A nanobody against a DUF1795 domain-containing protein

The target was a DUF1795 domain-containing protein from an unclassified Methylophilus.

Target sequence: MTPQITRLIYRYQGASVPPPYHRSFALTVDAERIHLIITSYDETLADVEQEPAADIMLQLTQWIQDYHLVAMPRQAIRPALSADTGAGIHSLMLYAGQQKIMDASTAKHTDSTTAILTGDVESFARQLTQCVEHYETYMHTP

Starting nanobody, numbered sequentially along the chain: QVQLVETGGGLVQPGGSLRLSCTASGFTFSSFLMTWYRQAPGKQRELVAVIGSDGSYTNYTDSVRGRFTISRDNTKNMVYLQMNSLKPEDTAVYYCNVFLSTSWGQGTQVTVSS

Predicted complex (target, then binder):
Amino acid sequence: MTPQITRLIYRYQGASVPPPYHRSFALTVDAERIHLIITSYDETLADVEQEPAADIMLQLTQWIQDYHLVAMPRQAIRPALSADTGAGIHSLMLYAGQQKIMDASTAKHTDSTTAILTGDVESFARQLTQCVEHYETYMHTP
Amino acid sequence: QVQLVETGGGLVQPGGSLRLSCTASGFTFSSFLMTWYRQAPGKQRELVAVIGSDGSYTNYTDSVRGRFTISRDNTKNMVYLQMNSLKPEDTAVYYCNVFLSTSWGQGTQVTVSS
């Protein structure tokens, strides 16, 4: 039996740009709800919930495998280029009940003990956000 | 019930080689990403290598890249770790695991000592 993921928290922190163009979001998904919070720096622009598809947590688990999302030790990732300090940061937390089983981000330079999130993170994020009704509207409407 | 049995550990001199094997059962092996971890005495378990479900994707922690090779045989439900150019700092108990599992086998001891 594989572990059953019961909750996913996905965060995106956009690159530093002037308001009103900056966007960050936090997406919390479990079997009963999808909760999206969109911010621009300290300002909350959207705080919405919706019901997920019945098989959402199974689908998320499959996508994490398909896009090879893995938490690697910080020293396991070699920067291919100089870090782009303007790039957005993605993070993924996974829970089985109360147990945190993954906590990783794409941040390149941190004193955090958080692991490096590797794999095809952008394709996963695109797939995940397609589950959220009107996501594009919330992210792009000033 | 997930079961993982690691074998192939032993005592080896620096510069030597070992091949670890992991037999997996209790799940559809060919559908899952598999991993190798290691744990040295007094340290936390750390990821060493990962292999995607069909074997085409692999990744490694920096300290073993170029020296260790992960592979799998989906017809036998086996995952392997070929360890070359072994160093004393590779001394640890090695564990295989299935994607996101919190259940662990007993592991296999690798000791690299002159």

All structures and outcomes were computed, not measured, with each effect judged by comparing predicted interfaces.

The first trial made the mutation Y57L in CDR2, where the tyrosine lay against H68 in a target loop. Predicted binding went down, and the starting design remained the running best. The variant could not be placed reliably on the target. Leucine keeps hydrophobic bulk but lacks a flat aromatic face, which may be what suits the histidine ring.

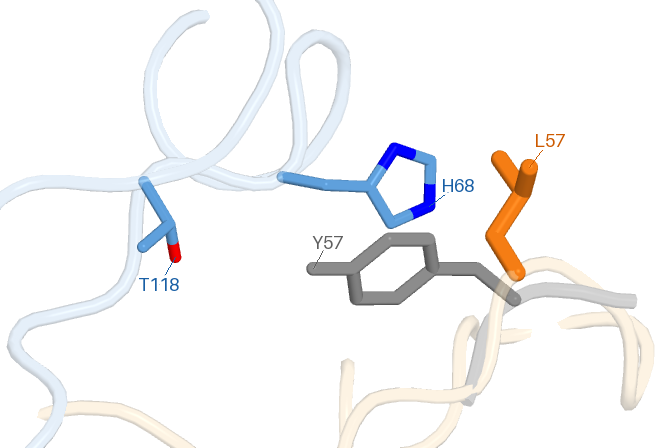
Y57L beside target H68 and T118, with the old side chain gray, the new one orange and target residues blue. Each close-up shows one of several predicted models, with close polar atoms joined by dashes; the description keeps to bonds found in a majority of the models.

The second trial, F99I, replaced a CDR3 phenylalanine that rested on I64 and Q65 of a target helix. Predicted affinity declined from the running best. Isoleucine only grazed Q65, and the binder's framework D62 lost contact with target Q75. The shorter, branched side chain probably could not cover the same surface.

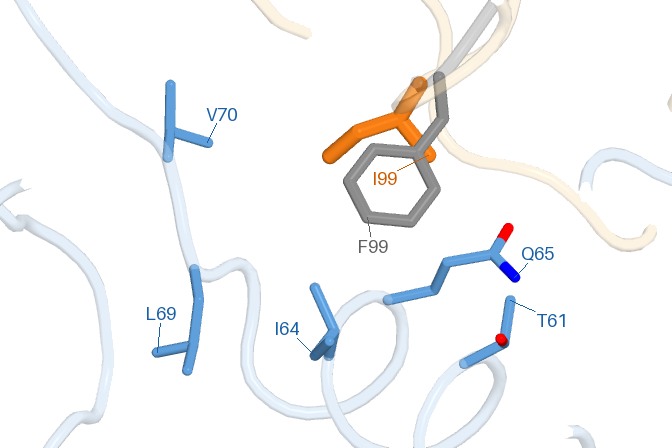
F99I with target T61, I64, Q65, L69 and V70.

T102S altered a CDR3 threonine that lightly brushed the target's strand residues Q99 and I101. This variant was predicted to bind worse. Serine made no consistent contact, suggesting that threonine's methyl group mattered even at so marginal a position.

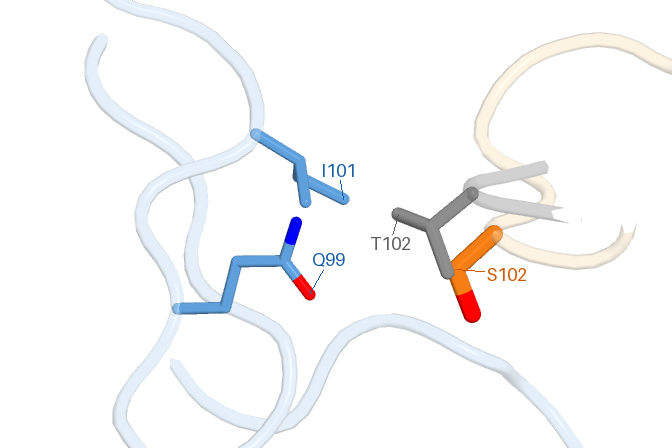
T102S near target Q99 and I101.

T102E put a glutamate in place of the same threonine, beside target Q99 and I101. The prediction was for weaker binding, and the complex had no dependable arrangement. A long, charged side chain may be hard to accommodate next to the hydrophobic I101.

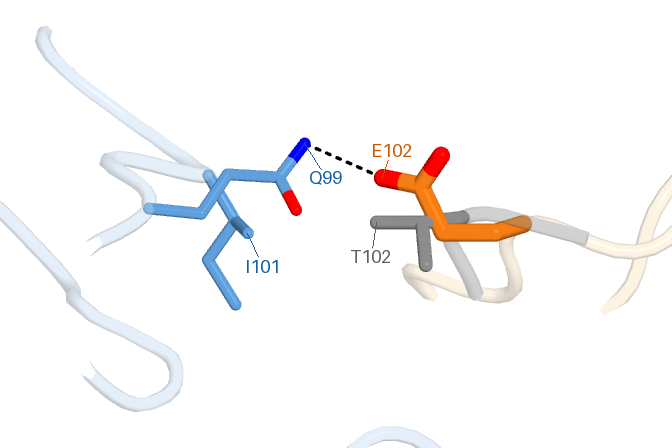
T102E near target Q99 and I101.

The fifth trial, L100F/T102D, paired an aspartate at that position with a change to the CDR3 leucine that nestled against target I5, L94 and I101. Expected affinity fell far below the running best, and no reliable binding geometry emerged. The larger ring may have crowded the hydrophobic patch, or the charge may have been unwelcome, but the effects could not be separated.

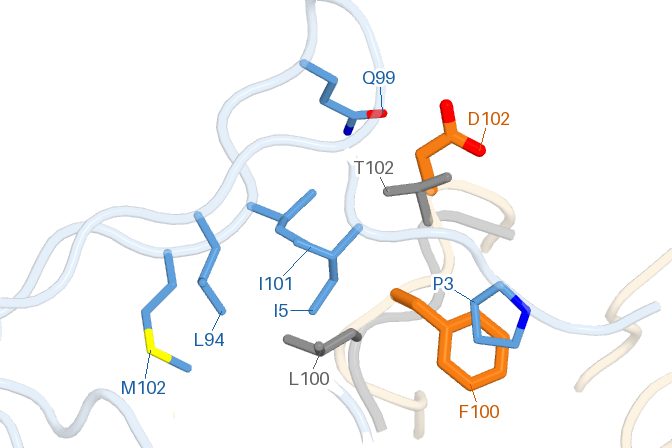
L100F/T102D among target P3, I5, L94, Q99, I101 and M102.

F99M exchanged the ring that met target I64 and Q65 for a flexible chain. The variant was predicted to bind far worse, and its position on the target was uncertain. Taken with the isoleucine result, this suggested that the site needed the shape and rigidity of a ring as well as hydrophobicity.

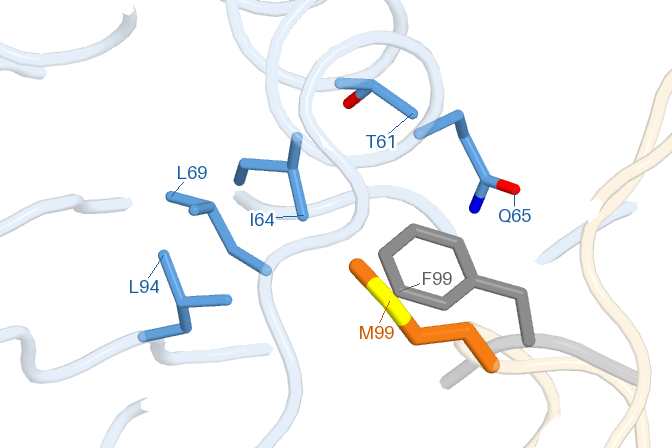
F99M with target T61, I64, Q65, L69 and L94.

F99Y added a hydroxyl to that same ring beside target I64 and Q65. Predicted binding went up, and this variant became the running best. The tyrosine hydrogen-bonded to the backbone of target L69 and A71 and lay against L69, V70 and M102. Elsewhere, binder L33 settled against target Q65 and binder N59 against target M72, while binder L100 traded target I5 and I101 for P3. The gain plausibly came from keeping the ring while giving exposed backbone groups a polar partner.

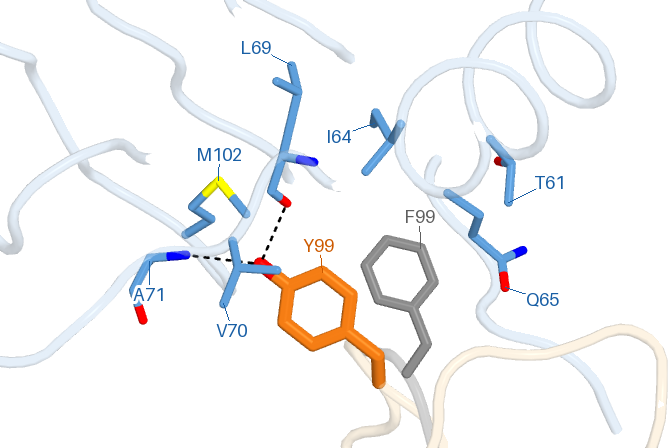
F99Y with target T61, I64, Q65, L69, V70, A71 and M102.

The eighth trial, built on F99Y, introduced V50T in CDR2, where the valine met V70 on a target strand. Computed affinity dropped steeply from the running best. Threonine still touched V70, although binder L33 no longer lay snugly against target Q65. Since valine and threonine are nearly the same shape, the likely cost was a hydroxyl placed in a nonpolar contact.

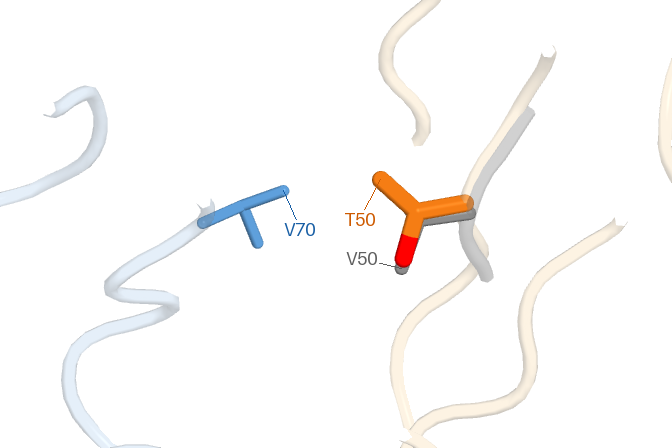
V50T facing target V70.

N59V replaced the CDR2 asparagine that leaned on the target's strand residue M72. The variant was predicted to bind less well. Valine kept that contact, so the contacts did not explain the loss.

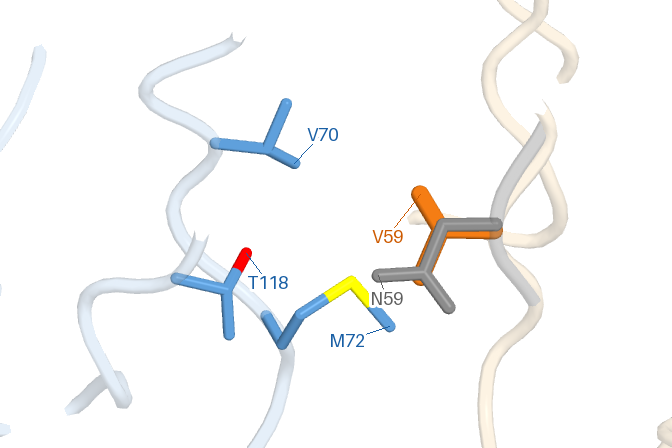
N59V with target V70, M72 and T118.

Y57G removed the CDR2 side chain that lay against target H68. Predicted binding went down sharply. Glycine scarcely reached the histidine, and it may also have made this part of the binder more flexible.

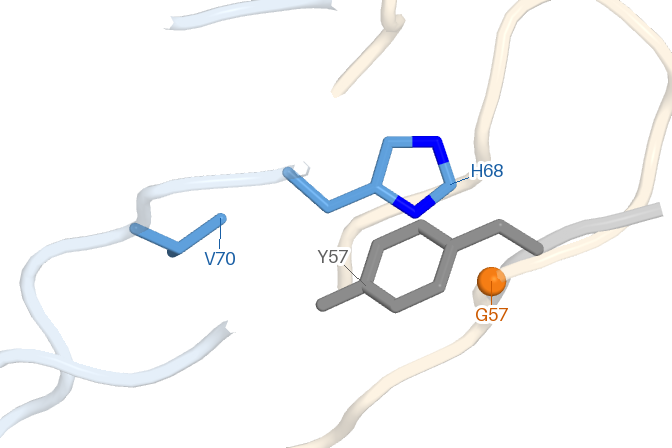
Y57G near target H68 and V70.

The eleventh trial, S53R, changed a CDR2 serine that had no lasting contact with the target. Predicted affinity improved over the running best, and S53R was carried forward with F99Y. The arginine formed a salt bridge with D66 on the target helix. Its length and positive charge apparently recruited an acidic group beyond the reach of serine.

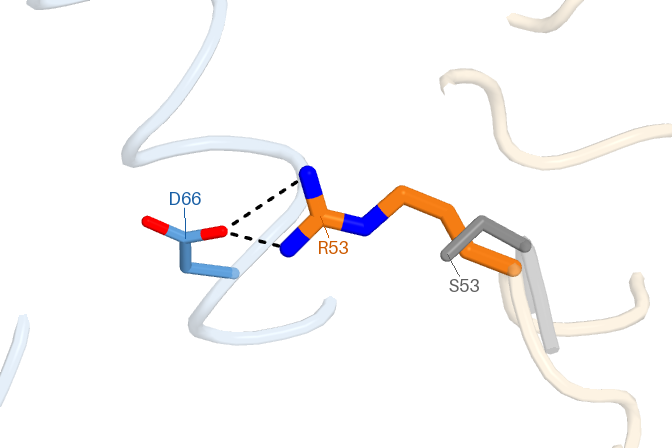
S53R and target D66.

Y57A reduced the tyrosine beside target H68 to a methyl group. This variant was predicted to bind worse than the running best. Alanine still touched H68 but presumably covered less of it. Leucine, glycine and alanine had now all fallen short, consistent with a preference for tyrosine's broad ring.

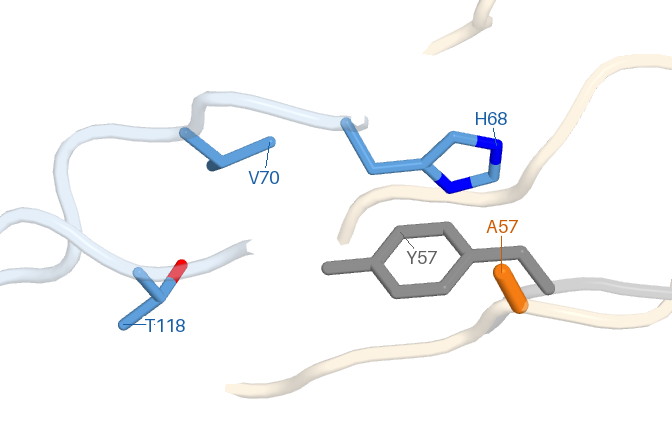
Y57A with target H68, V70 and T118.

G52D added an acidic side chain at a CDR2 glycine that only skimmed target H68. Predicted binding stayed about level, and the mutation was not kept. Aspartate pressed against H68 and hydrogen-bonded to it, but binder L33, L47 and Y99 lost their respective contacts with target H68, P73 and L69. Those losses may have offset the new bond.

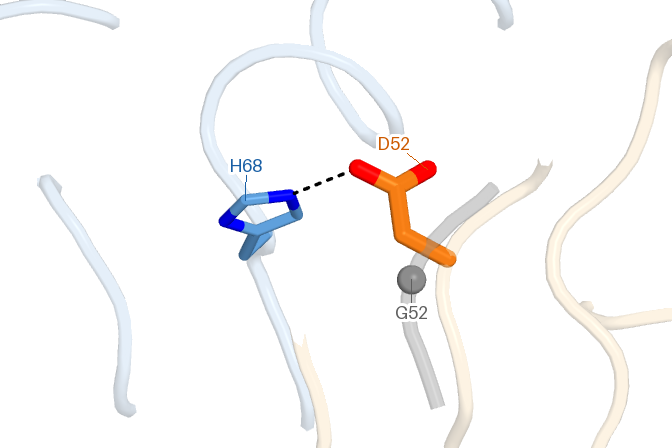
G52D beside target H68.

Y99G/T102S trimmed two CDR3 residues. The tyrosine had bonded to the backbone of target L69 and A71 and touched L69, V70 and M102, while the threonine now rested on target Q99. Expected affinity declined greatly from the running best, and the variant could not be docked with any certainty. Losing the ring was a plausible cause, but T102S had been unfavorable alone in the starting design and may have contributed.

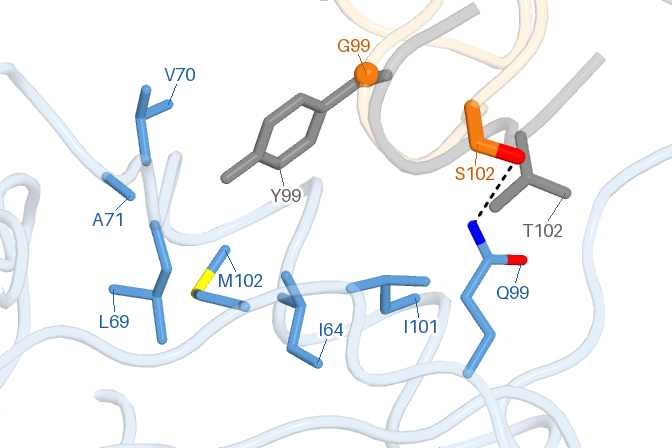
Y99G/T102S among target I64, L69, V70, A71, Q99, I101 and M102.

The fifteenth trial, F32W/Y99F, enlarged a CDR1 phenylalanine that touched target T2 and removed the tyrosine hydroxyl that bonded to the backbone of target L69 and A71. The variant was predicted to bind better and became the running best. Tryptophan spanned target T2, P3, T61 and Q65, while the restored phenylalanine met target I64, Q65, V70 and M102. Binder V2 and F27 gained contact with target T2, and binder S31 made a backbone hydrogen bond to target Q65. The broader ring may have helped by bridging the target's N-terminal segment and helix, but neither mutation was tested alone on this background. The tyrosine's hydrogen bonds were evidently dispensable in this combination.

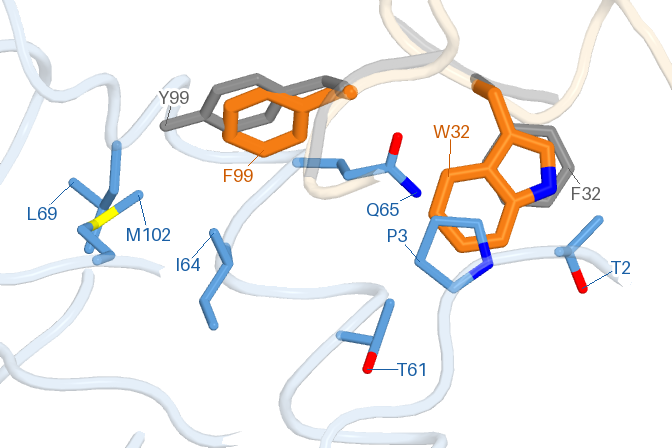
F32W/Y99F among target T2, P3, T61, I64, Q65, L69 and M102.

That variant was the best design overall. With position 99 back to phenylalanine, it differed from the start only by F32W/S53R. It was predicted to bind far better than the starting nanobody, through a confidently modelled interface.

Final sequence: QVQLVETGGGLVQPGGSLRLSCTASGFTFSSWLMTWYRQAPGKQRELVAVIGRDGSYTNYTDSVRGRFTISRDNTKNMVYLQMNSLKPEDTAVYYCNVFLSTSWGQGTQVTVSS

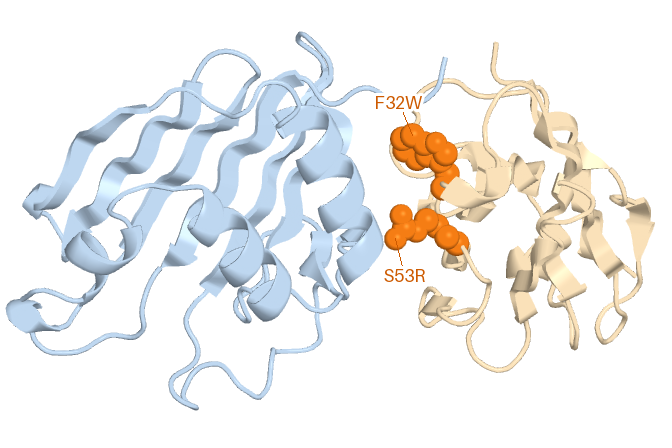
The final complex, with the target pale blue, the binder pale orange and the side chains that differ from the start as orange spheres.

The predictions favored a largely nonpolar interface supported by a few well-placed polar groups. Binder position 99 called for an aromatic ring, phenylalanine or tyrosine, near target V70 and M102. The binder did best with tyrosine at 57 against target H68, valine at 50 against target V70, and arginine at 53, which paired with target D66 and in the final design also hydrogen-bonded to target Q62. Threonine was preferred at 102, where it ended up hydrogen-bonded to target Q99, and asparagine was preferred to valine at 59. Tryptophan at 32, reaching from target T2 to Q65, and leucine at 100, against target P3, I5, L94 and I101, belonged to the best design, although neither position was varied alone.

The predictions weighed against nonaromatic residues at binder positions 57 and 99, a hydroxyl at 50, and serine or an acidic side chain at 102. An added hydrogen bond, as at position 52, brought no predicted benefit when other contacts were lost along with it.